The starting design was an antibody Fv against a KTSC domain-containing protein from Salibacter, and it met the target through its heavy-chain loops. All structures and outcomes here are computed predictions, untested by experiment.

Target: MRIIKTIPNENFTVTIFDMNEKYVVKLEGGSIEQSYKVSKDGFSGVEELEEMLDDEFYDNAIKEHIALHDNLKKSYGRLKKKSST

Starting design: VH: EVQLVESGAEVKKPGASVKVSCKASGYTSTYYYIHWVRQAPGQRLEWMGWILSYDGETKYSQKFQDRVTITRDTSASTAYMELSSLRSEDTAIYYCARGIPYFSSGYFPYTPLLISYWGQGTLVTVSS VL: QSALTQPASVSGSPGQSITISCTGTSSDVGDFYYVSWFQQHPGKAPKLMLYDVSKRASGVSSRFSGSKSGNTASLTISGLQAEDEADYYCSSDASGGKYVFGGGTKLTVL

This is the structural model for those sequences.
Amino acid sequence: MRIIKTIPNENFTVTIFDMNEKYVVKLEGGSIEQSYKVSKDGFSGVEELEEMLDDEFYDNAIKEHIALHDNLKKSYGRLKKKSST
Amino acid sequence: EVQLVESGAEVKKPGASVKVSCKASGYTSTYYYIHWVRQAPGQRLEWMGWILSYDGETKYSQKFQDRVTITRDTSASTAYMELSSLRSEDTAIYYCARGIPYFSSGYFPYTPLLISYWGQGTLVTVSS
Amino acid sequence: QSALTQPASVSGSPGQSITISCTGTSSDVGDFYYVSWFQQHPGKAPKLMLYDVSKRASGVSSRFSGSKSGNTASLTISGLQAEDEADYYCSSDASGGKYVFGGGTKLTVL
Repeated sequence: MRIIKTIPNENFTVTIFDMNEKYVVKLEGGSIEQSYKVSKDGFSGVEELEEMLDDEFYDNAIKEHIALHDNLKKSYGRLKKKSST
Repeated sequence: EVQLVESGAEVKKPGASVKVSCKASGYTSTYYYIHWVRQAPGQRLEWMGWILSYDGETKYSQKFQDRVTITRDTSASTAYMELSSLRSEDTAIYYCARGIPYFSSGYFPYTPLLISYWGQGTLVTVSS
Repeated sequence: QSALTQPASVSGSPGQSITISCTGTSSDVGDFYYVSWFQQHPGKAPKLMLYDVSKRASGVSSRFSGSKSGNTASLTISGLQAEDEADYYCSSDASGGKYVFGGGTKLTVL
């Protein structure tokens, strides 16, 4: 897996990878990582993939990141409640 | 370039209300917080509350919660702070500031807010 | 009670190093004490200098550094210059999804 590009973003470390027949878009932020694997067959090149990663994509990615973190946080809370009893 | 531009200075009488606007530009995400922070002449910074632009969720300082209302207009990229029942001690510069979620495993299970950009401040003068 | 306590003033001479402390006083922030530092010159809006204790904001000189031990964060300015004379505020998240600023420290360069 080879890095093609890093995209500036205020919330995530955003990296596009070349993985043989696929692009991989990775959004890294704290305890959670989002990884999107898409077939290259759907794109004329990495520039078209970048166009798909629009404002709405990133807004929703932030929302989903918080939801995934919340799931982990709630599970942590259930664990700590058991420990305190 | 991220910019926050606030509305112009206001002069009000005691008992009136003031509504200050904060227009955000230079970024494309709607998932950000607008904090409102005031500073009386020669005094410390004082946090009043925030609004999440994405869904309109608010939090208020206990000191201000009975008199402050923070709203937003997503289509205009603008947040508003309204302070009612004004007194002379409300004379201050009112700043807006942008916060975003700070994603770090070191603060698990908490997600802190990073404030990085500030408006120029709006002077509100309350005098008889 | 304020959750963040700073000294009212600190002074130093050009070329020296100075340190400004910020101590959390709320039990609600003890384990998750996230600290930002802001510089404010007279008549200007605050400017972010450091976040996450020690990370410098874009364009901020490496003369500004930060650290934390327990519930006390520190801002250190090395090679003190006249333009460093300003008010400095620490900040952190507070319980209930709220936010707090320290009382501010006036730095005087003599």

H: and L: mark the binder's heavy and light chains, numbered sequentially along each. Unprefixed residues are the target's.

CDR-H1 and CDR-H2 lay against a helical surface. H:Thr28 hydrogen-bonded to Asp55, and H:Ser29 and H:Thr30 to Asp59. H:Tyr31 rested on Ile62 and Ile66, and H:Tyr54 on Asp59 and Lys63. In CDR-H3, H:Arg98 and H:Ile100 met Glu10, H:Phe103 sat between the target's loops and the helical surface, and H:Phe108 reached Lys73 and Tyr76.

## H:Thr28Ser/H:Tyr31Glu

Relative to the starting design, H:Thr28Ser/H:Tyr31Glu greatly weakened the predicted association. The mutant could not be placed reliably, so its contacts were unknown. Replacing a ring on Ile62 and Ile66 with a carboxylate near Asp59 was plausibly costly, but the two CDR-H1 mutations were not tested separately.

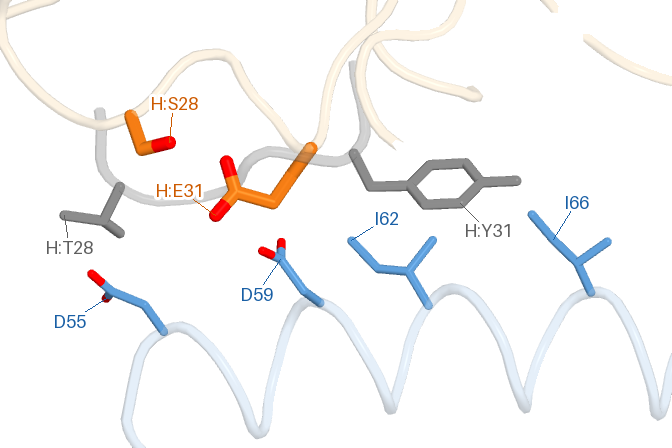
H:Thr28Ser/H:Tyr31Glu laid onto the starting pose near Asp55, Asp59, Ile62 and Ile66, with old side chains gray, new ones orange and target residues blue. Only one of the repeated predictions is pictured each time, with dashes for its possible hydrogen bonds; the text goes by what most predictions agree on, which may be fewer bonds.

## H:Pro109Thr

After H:Pro109Thr, the computed affinity was higher. The CDR-H3 proline had only grazed His69 and Lys73, whereas threonine settled against Tyr76. Release from proline's rigid ring may have let the loop fit more closely. This became the best design so far.

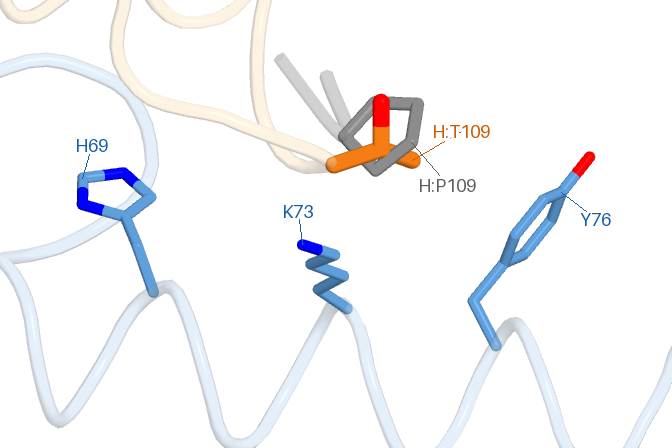
H:Pro109Thr with His69, Lys73 and Tyr76.

## H:Phe103Tyr

The binder with H:Phe103Tyr was expected to bind far less avidly than the best design so far. Phenylalanine had nestled among Asn11, Phe12, Gly29, His65 and Ile66. Tyrosine kept Gly29 and His65 and touched His69, but left the others, suggesting that the pocket could not accommodate a hydroxyl. Phenylalanine stayed.

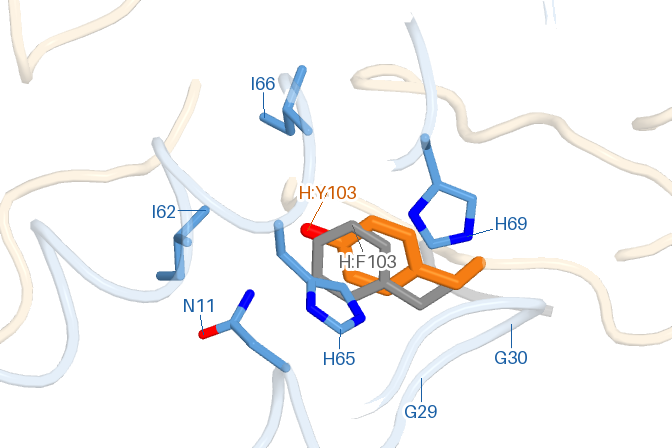
H:Phe103Tyr with Asn11, Gly29, His65, Ile66 and His69.

## H:Ile100Trp

Following H:Ile100Trp, the binder was predicted to bind much less tightly, and the mutation was dropped. Both side chains lay against Glu10, but farther along CDR-H3, H:Ser105 lost Gly30 and H:Thr109 lost Tyr76. The bulky indole probably shifted the loop, and new contacts with Ser31 and His69 did not compensate.

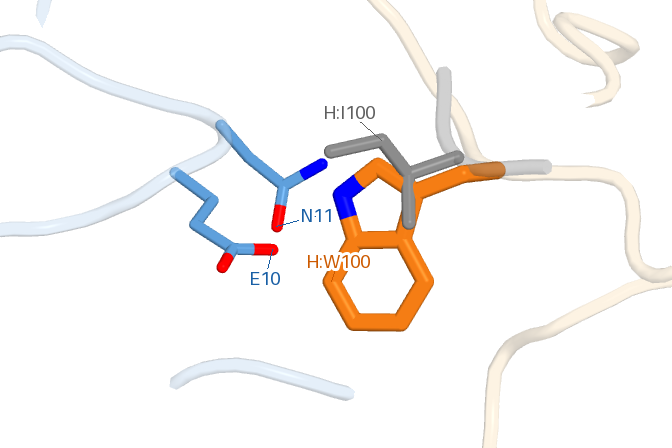
H:Ile100Trp with Glu10 and Asn11.

## L:Asp31Gly

Predicted affinity for the L:Asp31Gly mutant went down, so aspartate was retained. Neither residue at this CDR-L1 position made lasting contact with the target, yet H:Phe103 slipped away from Asn11 and Phe12. An indirect effect on CDR-H3 was possible, though the contacts did not reveal how.

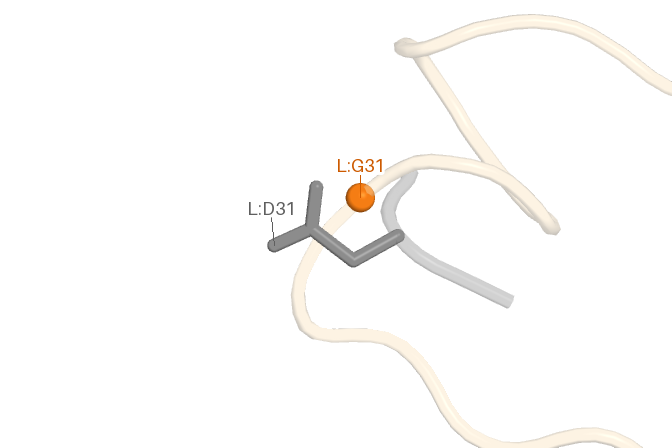
L:Asp31Gly, with no target residue near enough to draw.

## H:Arg98His

The modelled grip of the H:Arg98His mutant loosened. Arginine, at the base of CDR-H3, had formed a salt bridge with Glu10, while histidine made no stable contact. Being shorter and mostly uncharged, it presumably could not hold the carboxylate. Arginine was kept.

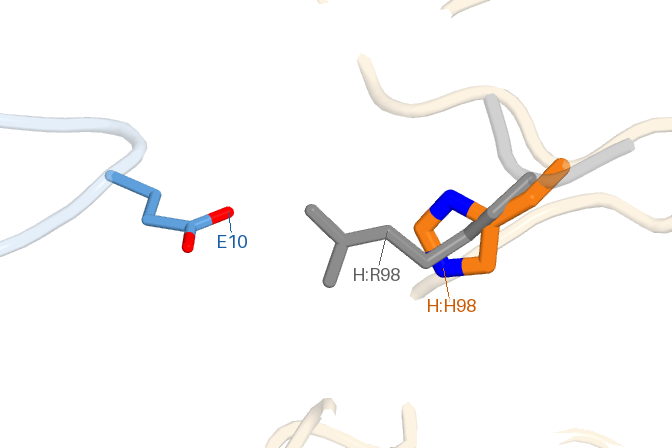
H:Arg98His with Glu10.

## H:Ser29Arg

Relative to the best design so far, H:Ser29Arg strengthened the predicted association. Serine had simply hydrogen-bonded to Asp59. Arginine formed a salt bridge there, lay along Asp55 and Tyr58, and hydrogen-bonded to Asn11, while nearby H:Tyr27 gained a hydrogen bond to Glu10. A long, positive side chain appeared to suit this acidic patch, and it was carried forward alongside H:Thr109.

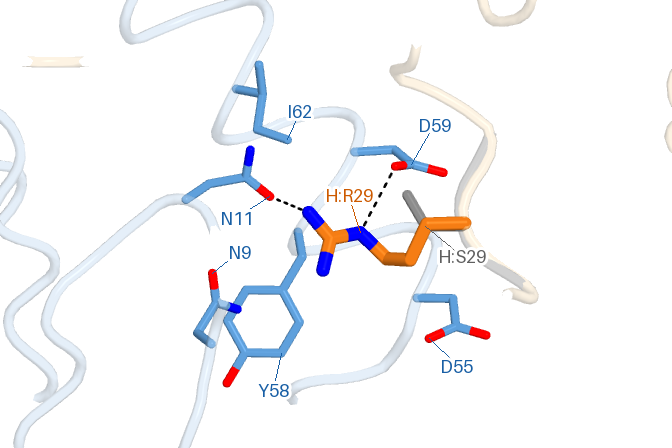
H:Ser29Arg with Asn11, Asp55, Tyr58 and Asp59.

## H:Tyr31Asn/H:Phe103Asn

After H:Tyr31Asn/H:Phe103Asn, the computed affinity was far lower, and no dependable binding position emerged. Both aromatic rings had covered Ile66 and its surroundings, which small polar amides would probably do poorly. The loss could not be divided between the mutations, and neither was kept.

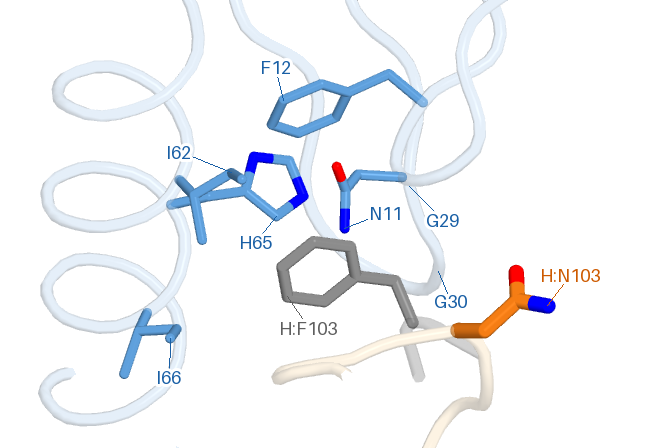
H:Phe103Asn laid onto the earlier design's pose, with Asn11, Phe12, Gly29, His65 and Ile66.

## H:Tyr54Glu/H:Phe108Asn

The binder with H:Tyr54Glu/H:Phe108Asn was expected to bind less avidly. H:Glu54 formed a salt bridge with Lys63 but gave up tyrosine's contacts with Asp59 and Asn60. H:Asn108 hydrogen-bonded to Ser31, leaving Leu72 and Tyr76, where phenylalanine had rested. The new polar bonds apparently did not repay the lost aromatic packing, and the pair was discarded.

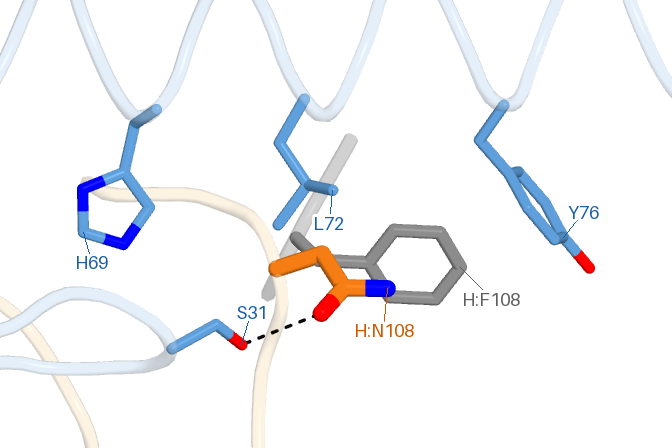
H:Phe108Asn with Ser31, His69, Leu72 and Tyr76.

## H:Tyr110Glu/H:Thr111Ile

Following H:Tyr110Glu/H:Thr111Ile, the binder was predicted to bind more tightly. H:Tyr110 had merely brushed His69, whereas glutamate formed a salt bridge with Lys73, despite the like charge of nearby Asp70. H:Ile111 traded threonine's hydrogen bond to His69 for packing against Ile66 and His69. Elsewhere in CDR-H3, H:Tyr107 came to rest on Leu72 and Tyr76. Either mutation could have contributed, and both joined the best design so far.

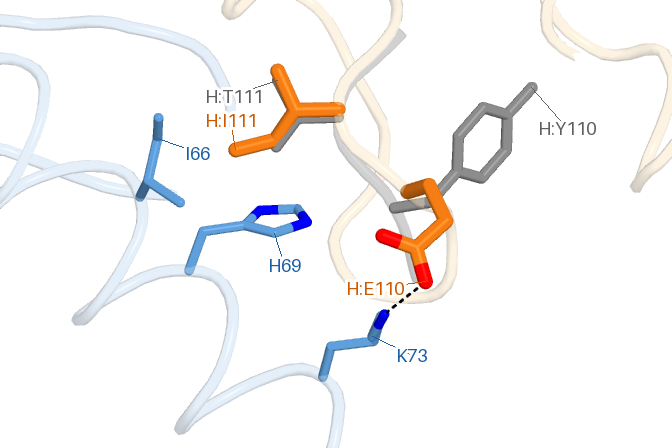
H:Tyr110Glu/H:Thr111Ile with Ile66, His69 and Lys73.

## H:Tyr31Leu/H:Gly106Asn

Predicted affinity for the H:Tyr31Leu/H:Gly106Asn mutant fell, and it was set aside. Leucine still touched Asp59, Ile62 and Lys63, but lost Ile66 and the backbone hydrogen bond to Asp59. H:Asn106, like glycine, only skimmed the target. Leucine's shorter reach was the likelier cause, although it was not isolated.

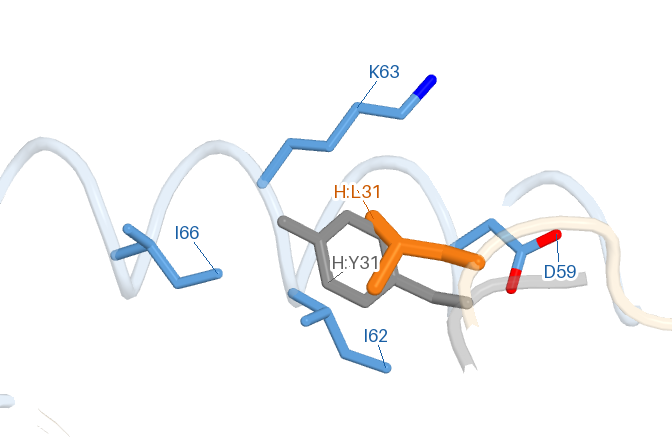
H:Tyr31Leu with Asp59, Ile62, Lys63 and Ile66.

## H:Arg29Ser/H:Ile111Thr

The modelled grip of the H:Arg29Ser/H:Ile111Thr mutant, which restored two starting residues, loosened. Serine offered only its hydrogen bond to Asp59, and threonine scarcely reached Ile66 and His69. This fitted the earlier gains without showing what H:Ile111 contributed alone. Arginine and isoleucine remained.

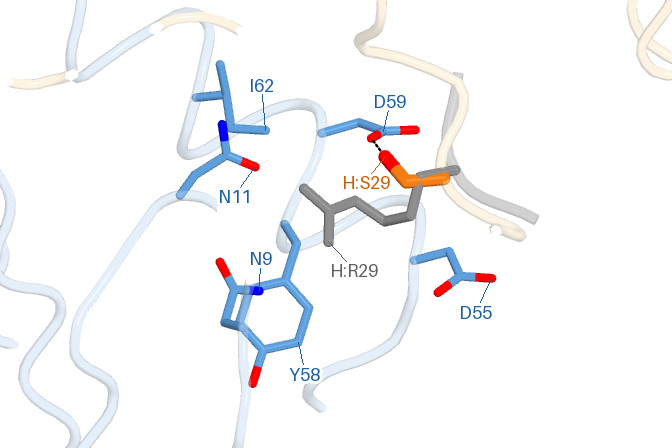
H:Arg29Ser with Asn11, Asp55, Tyr58 and Asp59.

## H:Gly106Ile

Relative to the best design so far, H:Gly106Ile left the predicted association essentially unchanged. Both residues made only glancing contact with Ser31 and His69, so the added hydrophobic bulk seemed to find little to cover. Glycine stayed.

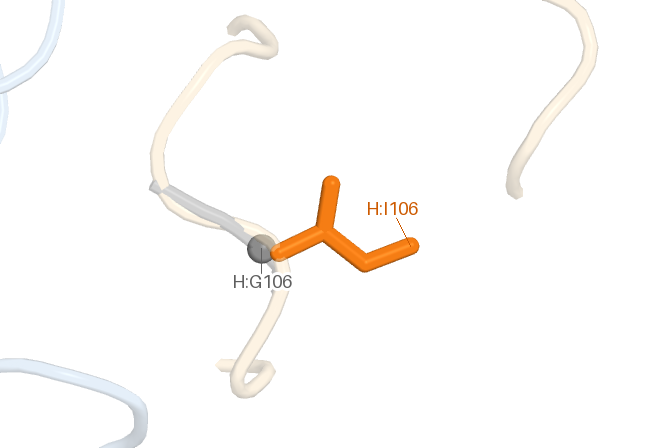
H:Gly106Ile, with no target residue near enough to draw.

## H:Gly106Glu/H:Tyr107Ile

After H:Gly106Glu/H:Tyr107Ile, the computed affinity was about the same. H:Glu106 remained at the fringe of His69, and H:Ile107 kept Leu72 while losing Tyr76. This stretch of CDR-H3 appeared tolerant, but the pair was not adopted.

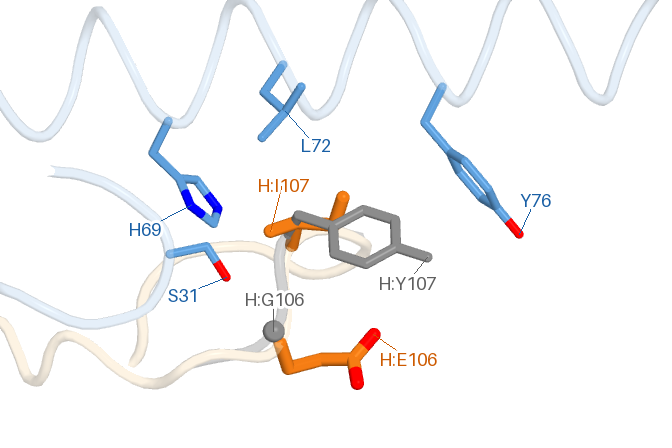
H:Gly106Glu/H:Tyr107Ile with Ser31, His69, Leu72 and Tyr76.

## H:Arg29Tyr

The binder with H:Arg29Tyr was expected to bind less avidly. Tyrosine lay against Asp55 and Ile62 but lost the Asp59 salt bridge and the Asn11 hydrogen bond. As serine also fell short here, arginine's advantage probably came from charge combined with reach, rather than size alone. Arginine was retained.

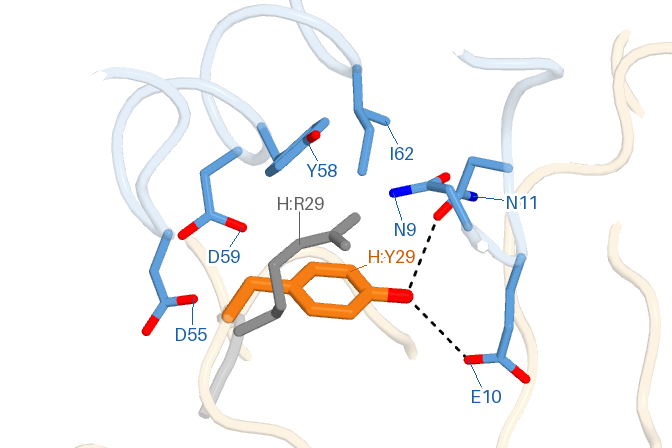
H:Arg29Tyr with Asn11, Asp55, Tyr58, Asp59 and Ile62.

## The resulting design

The best design overall carried H:Ser29Arg/H:Pro109Thr/H:Tyr110Glu/H:Thr111Ile. It was predicted to bind far better than the start, with a confidently modelled interface.

Final design: VH: EVQLVESGAEVKKPGASVKVSCKASGYTRTYYYIHWVRQAPGQRLEWMGWILSYDGETKYSQKFQDRVTITRDTSASTAYMELSSLRSEDTAIYYCARGIPYFSSGYFTEIPLLISYWGQGTLVTVSS VL: QSALTQPASVSGSPGQSITISCTGTSSDVGDFYYVSWFQQHPGKAPKLMLYDVSKRASGVSSRFSGSKSGNTASLTISGLQAEDEADYYCSSDASGGKYVFGGGTKLTVL

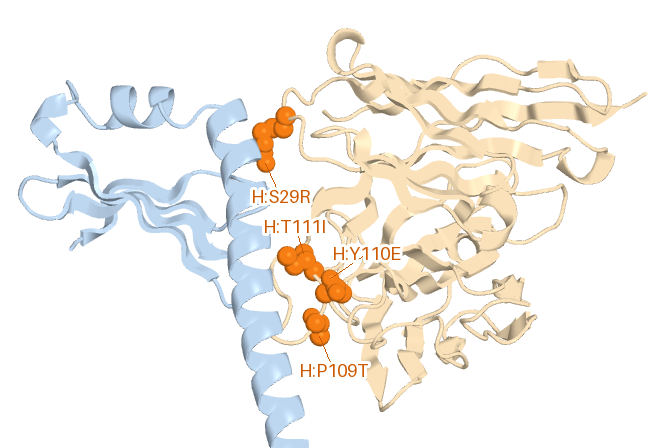
The final complex, with the target pale blue, the binder pale orange and side chains that differ from the start as orange spheres.

## What the target wanted

The predictions favored long, positive side chains at the acidic sites: H:Arg29 against Asp59 and H:Arg98 against Glu10, with compact H:Ile100 beside Glu10. At the center they favored H:Phe103 in the pocket by Phe12 and Ile66. Paired mutations suggested, less firmly, keeping aromatics at H:31, H:54 and H:108. Along the surface from Ile66 to Tyr76, threonine was preferred to proline at H:109, and acidic H:Glu110 near Lys73 did well together with hydrophobic H:Ile111. H:106 and H:107 appeared to allow some variety.

The changes to avoid were a hydroxyl on the H:103 ring, tryptophan's bulk at H:100, removing either arginine's charge, and trading aromatic packing for small polar or acidic groups. The predicted cost of L:Asp31Gly also argued for caution with residues that never touched the target.